# Shaping a minibinder for phosphopantetheine adenylyltransferase

The target is phosphopantetheine adenylyltransferase from Lactiplantibacillus plantarum, an enzyme of coenzyme A biosynthesis. Its site combines helix surfaces with neighbouring loops and strands.

Target sequence: MVTAVFPGSFDPITRGHLDMIQRASRLVDRLIVAVMVNTSKQPLFTMTEKVAMISDELTGLPNVEVQAATGLTVDFMASVHATVLVRGLRNEQDFGYERDIAWMNKSLDETIETICLIARPPYAYFSSSLIKEVAKMGADVSKYVPTAVAQKLHQRLGTDQHD

Starting binder, 92 residues: GKKEDKKLKKSMRKFAAAIQQLRAAREDNGDEMPPEFNEDDKERAEEQYDYAKKEAKKSDDYEEYEVFIFIVKNFLKRFDEENGDDDDDDDD

Here is the predicted structure of the unmutated complex.
């Protein structure tokens, strides 16, 4: 049984994240989407909200679950008996950092293998922060995030009825 | 010794935690450096490198520490973007 972890802040979950989740779920027996705390900024959504939003998008993926996690990714993986860490690559700069981080994680726990999936072209060009900025301007972001997530973004940002 | 190894492993884990936070912030900002990862975080990472290099020369497990030192050195150079910032490539 191969258990993998796909970590991220998911503030919020995007269609790019969901593409990675769907593709990774076909490669392993069990996939855990780990919502990690990012202590360097204030999140737009609470941990409970993030978990709920992600869970709502996992219908049709019976081997995928979402869990909140704190601390080092390698420690969380040990606690759930995961040996595969899934990451996405959007560009050449991502590869350099992912390689170095994979080396670091391996030095901490030799049972871990990192698998990188190459992002599809539409998803390589946007991030949660960019999507939030677009939503603050009142623009429709449903091409970047699921429709339900887009509604929650506009409600949280006070832009749910503009133009 | 065992005490030095325990301190080094704790230092490695602190470095890993900092890298995780930098990574999360970078993902959120679309590859730009996060504003919260400042000179203090870089200086702390460099101190971990210097400590690990010194202790590795004393350790019976030199090869394991050497790999970690290599990882930290490469990460700091990549993070810094400017190859001139660490002009001291000597073994000191």

Every structure and binding outcome here is computed by a prediction model, not measured. Each variant is built on and compared with the reference, the best design so far. Residues belong to the binder unless assigned to the target.

## Helix 1 and its neighbours

Does R23→N + E32→N + F79→L undermine what the reference already does well?

Prediction: No, it builds on it and becomes the reference. In helix 1, R23 pairs with target E98 but sits near positive target R87. Neutral N23 hydrogen-bonds to target E98, probably easing that repulsion. L79 in helix 3 packs against target Y97, which F79 only grazes. Loop position 32 has no steady contact either way.

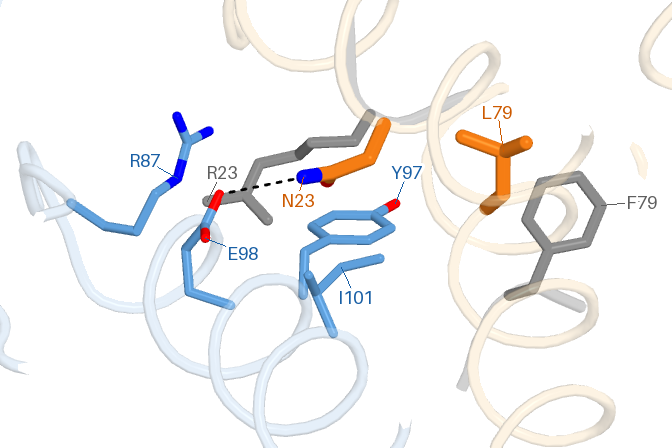
R23→N and F79→L near target R87, Y97, E98 and I101, with old side chains gray, new ones orange and target residues blue. In every panel, a dashed line is a polar contact in that particular model; the text counts only contacts that most of the models share.

Is A24→M + A25→S + N29→Y a gain or a loss for predicted binding?

Prediction: Seemingly a gain, and all three carry forward. Both helix 1 alanines scarcely reach the target. The longer M24 lies against target M36, V37 and N38, while S25 hydrogen-bonds to target N38. Y29 trades side-chain hydrogen bonds with target K41 and S129 for packing. A fuller fit may explain the result.

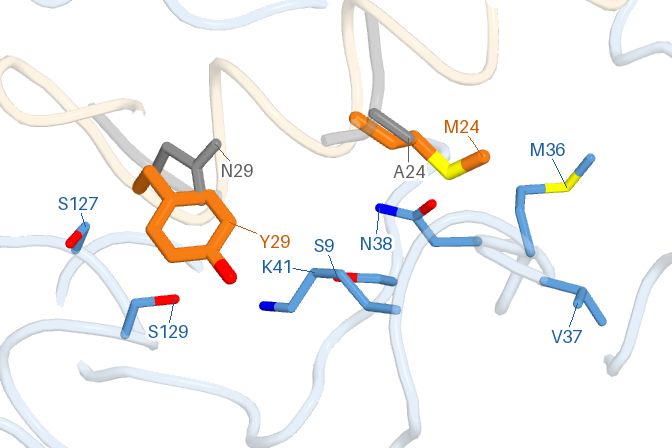
N29→Y and A24→M beside target M36, V37, N38, K41 and S129.

Suppose someone swaps in I19→Y + D28→K + F70→G. Is that an upgrade?

Prediction: No, a large downgrade. Y19 adds contact with target D100, but K28 gives up a hydrogen bond to target S9 and a salt bridge to target K41, putting a positive charge where a negative one pairs. G70 loses the ring that rests on target W103. Either loss could be responsible.

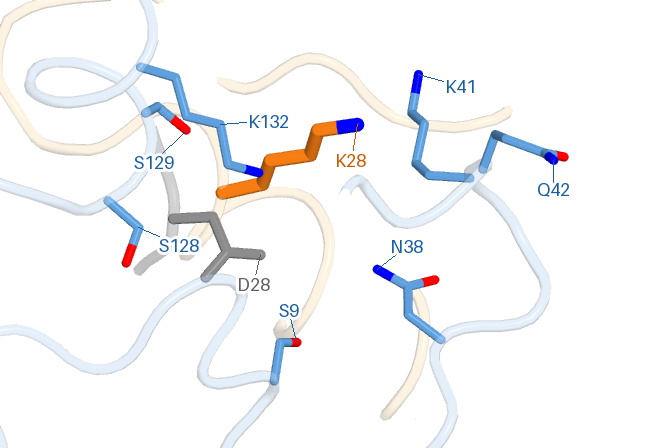
D28→K near target S9, N38, K41 and S129.

## The faces of helices 1 and 3

Does R26→H + V72→I + E82→N undermine the reference?

Prediction: No, it keeps pace, and the reference stays. H26 turns the salt bridge with target D94 into a hydrogen bond and still lies against target Y97, so a polar link may suffice. N82 loses its hydrogen bond to target Y97, and position 72 has little contact either way.

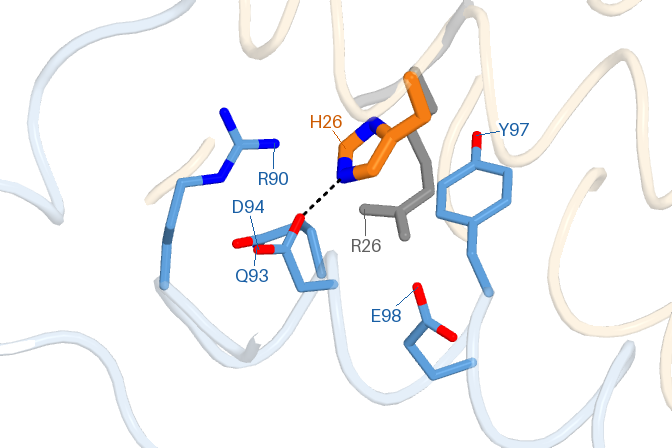
R26→H among target R90, Q93, D94 and Y97.

Would you call M12→F + F15→Y + E82→M a gain or a loss?

Prediction: Seemingly a loss. M12 packs against target S107 and L108, and F15 against target M104, but neither replacement holds a steady contact. This largely nonpolar patch may suit a flexible chain at 12 and a ring without a hydroxyl at 15. M82 still touches target Y97, without the hydrogen bond.

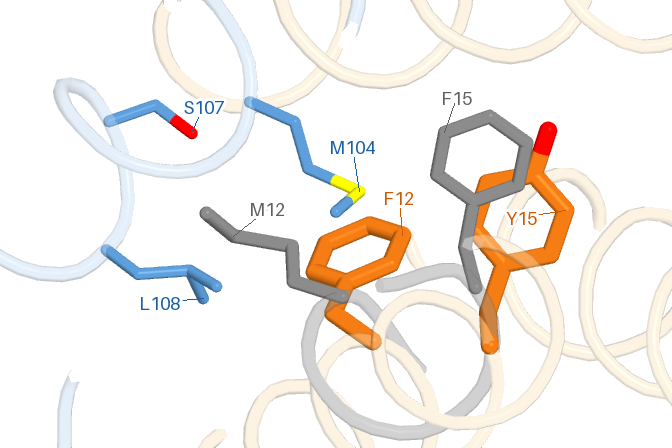
M12→F and F15→Y near target M104, S107 and L108.

Suppose A17→V + Y29→F + F68→R goes in. Would that be an upgrade?

Prediction: No, a downgrade. V17 reaches target L72, but F29 no longer leans on target K41. R68 exchanges nonpolar contact with target M104 for hydrogen bonds to target S107, while M12 loses target S107 and L108. The new bonds may not repay the lost packing.

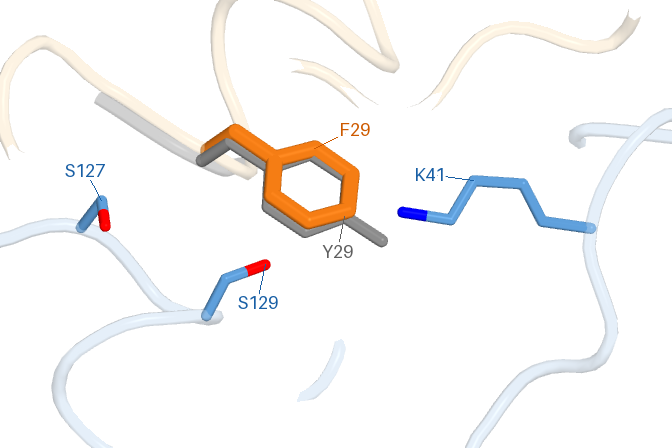
Y29→F beside target K41, S127 and S129.

Does R26→G + F37→L + F75→L undermine the reference?

Prediction: Yes, severely. The binder cannot be placed with confidence, so its new contacts are unknown. The replacements remove the side chain that pairs with target D94 and the ring that lies against target Y97 and D100; F37 has no steady contact to lose. Glycine may also loosen helix 1.

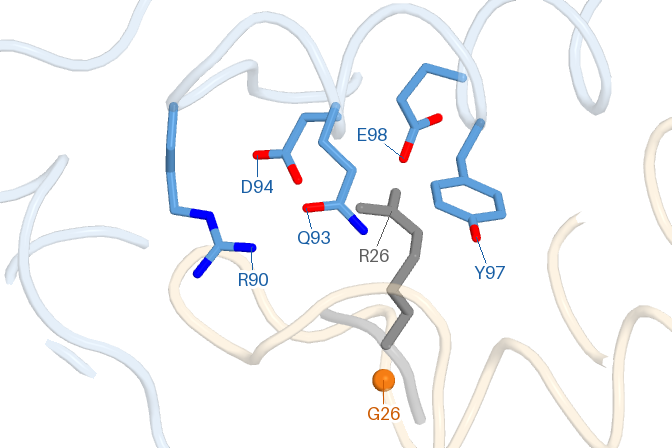
R26→G with target R90, Q93, D94, Y97 and E98.

## Helix 2 and the adjoining part of helix 3

In your view, is D41→L + D50→K + V67→I a gain or a loss?

Prediction: Seemingly a gain, making this the reference. L41 drops a hydrogen bond to target S40, position 50 stays out of contact, and I67 grazes target S107 just as valine does. Elsewhere, L22 settles against target Y97 and D28 against target K41. The replacements' own contacts do not explain the improvement.

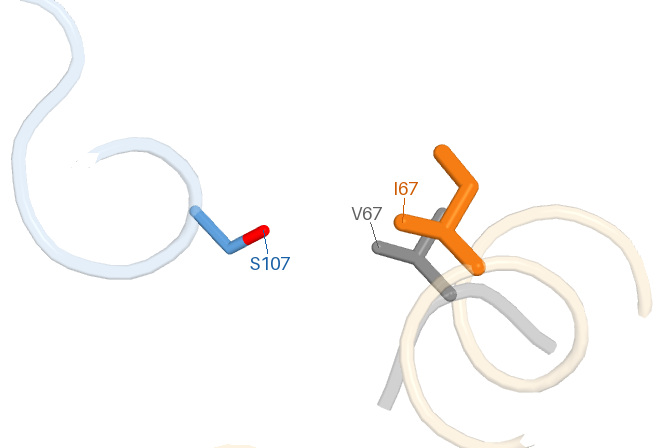
V67→I next to target S107.

Suppose we try E39→A + E55→R + F68→L. Is that an upgrade?

Prediction: No, a downgrade. The two helix 2 positions have no steady target contact before or after. L68 still meets target M104, yet M12 loses target M104, S107 and L108. M12 also loses contacts in the F68→R variant, suggesting that the phenylalanine helps seat it.

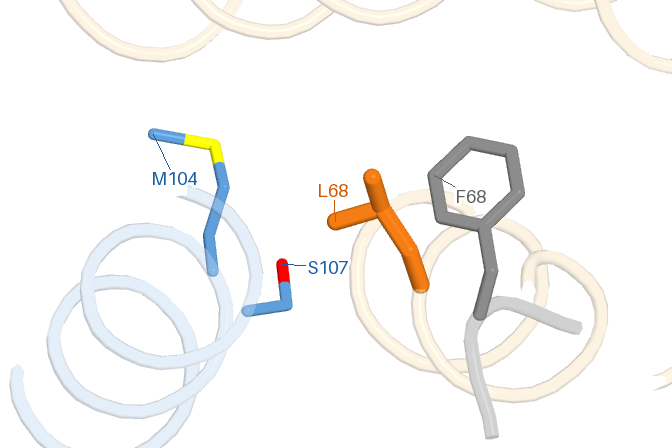
F68→L near target M104 and S107.

## Along helix 1 and into its loop

Does R26→L + F37→L + K58→I undermine the reference?

Prediction: Yes, it does. L26 keeps contact with target Y97 but cannot form a salt bridge with target D94, a plausible cost. L37 only brushes target S40, which F37 packs against in this reference. Position 58 stays out of contact.

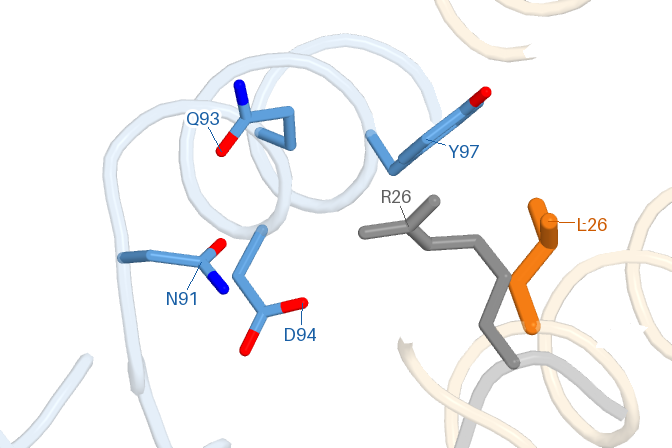
R26→L near target Q93, D94 and Y97.

Is M12→A + Q20→M + R26→Q a gain or a loss?

Prediction: Seemingly a large loss. A12 is too short to do more than graze target M104 and L108. M20 lies against target L72 and T73 but lacks the amide that hydrogen-bonds to target G71 and T73. Q26, though polar, makes no bond to target D94. The three costs cannot be separated.

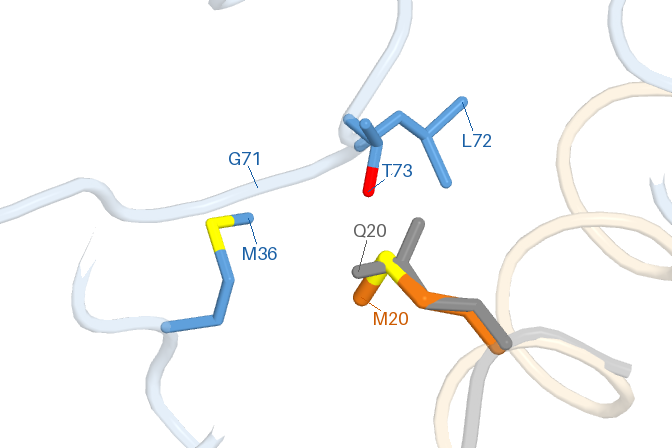
Q20→M beside target G71, L72 and T73.

Suppose someone introduces A16→L + D28→P + F70→R. Would that be an upgrade?

Prediction: No, a steep downgrade, and the binder shifts position. L16 reaches target M104, but R70 loses target W103. Proline has neither an acid for target K41 nor a backbone NH to donate, and P28 ends up against target G88 and R90. Losing these anchors probably lets the binder slide.

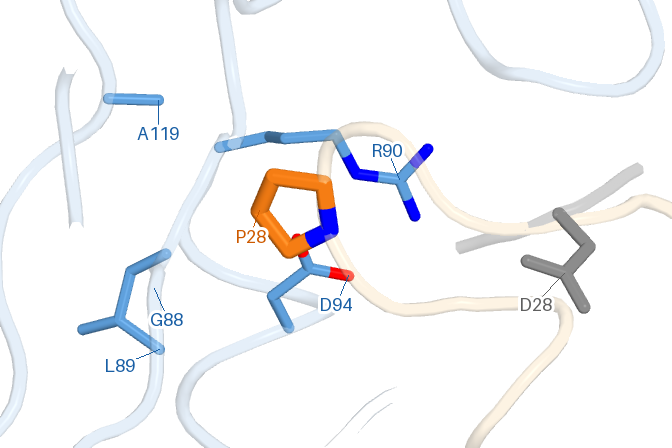
D28→P near target G88, L89 and R90, with the old binder laid onto the new pose.

Does Q21→T + S25→T + R26→V undermine the reference?

Prediction: Yes, it sets it back. Position 21 remains barely in contact, and T25 adds a hydrogen bond to target S40 while keeping target N38. V26 retains target Y97 but loses target D94. That loss may matter, as may three β-branched residues, which helices tend to disfavor.

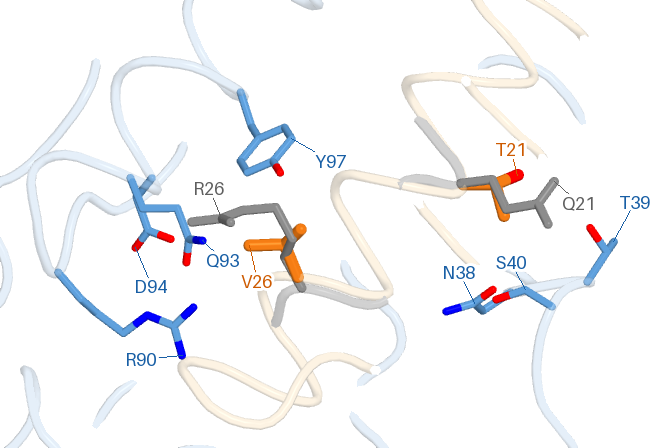
R26→V and Q21→T with target N38, T39, S40, D94 and Y97.

Would you judge R26→L + E47→K + E82→L a gain or a loss?

Prediction: Seemingly a loss. Both leucines pack against target Y97, but L26 loses the salt bridge to target D94 and L82 the hydrogen bond to target Y97. Position 47 has no steady contact. Because the earlier variant with N82 keeps pace without that hydrogen bond, position 26 is the likelier cause.

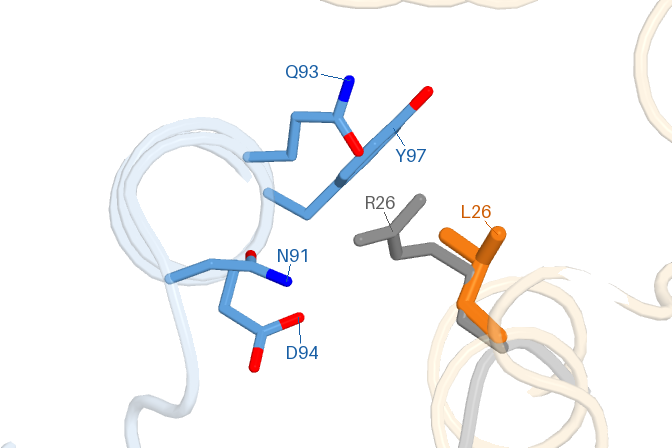
R26→L with target N91, Q93, D94 and Y97.

Suppose M12→Y + E27→A + G30→R is swapped in. Is that an upgrade?

Prediction: No, a large downgrade. Y12 hydrogen-bonds to target S107 but loses target M104, as does F15. A27 forfeits the salt bridge to target R87. In the loop, R30 reaches target A124 and Y125, apparently too little to compensate.

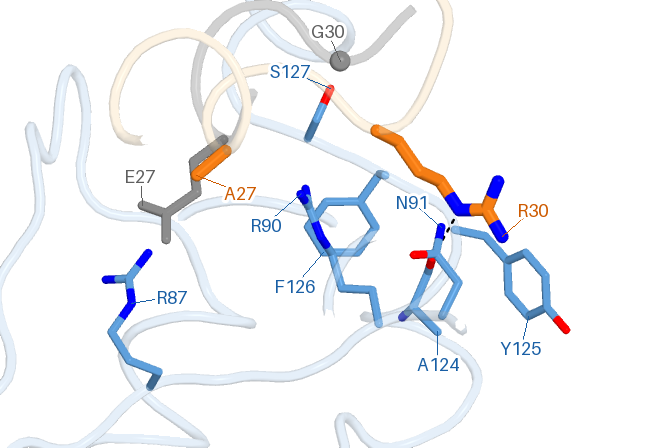
E27→A and G30→R near target R87, R90, A124 and Y125.

## What this target wants

The best design carries R23→N + A24→M + A25→S + N29→Y + E32→N + D41→L + D50→K + V67→I + F79→L and is predicted to bind far better than the start, with a confidently modelled interface.

Final sequence: GKKEDKKLKKSMRKFAAAIQQLNMSREDYGDNMPPEFNEDLKERAEEQYKYAKKEAKKSDDYEEYEIFIFIVKNFLKRLDEENGDDDDDDDD

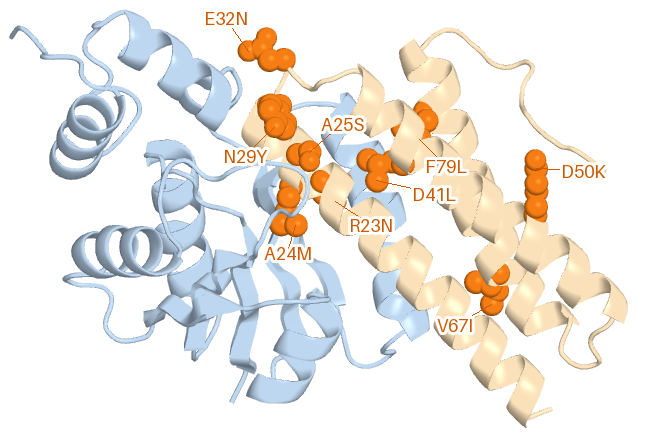
The final complex, target pale blue and binder pale orange, with side chains that differ from the start as orange spheres.

Replacements come in groups, so each position's role is inferred. The predictions favor nonpolar cover over target W103, M104 and L108, supplied by M12, F15, F68, F70 and I71. They also favor F75 and L79 against target Y97, and M24 against target M36 to N38.

On the polar side, they favor an amide at 20 for target G71 and T73, a small neutral residue at 23, and acids at 27 and 28 for target R87 and K41. Position 26 appears to need a side chain that bonds to target D94, as arginine and histidine do.

The predictions disfavor rings or alanine at 12, nonpolar residues or glycine at 26, lysine or proline at 28, and giving up the phenylalanines at 68 and 70.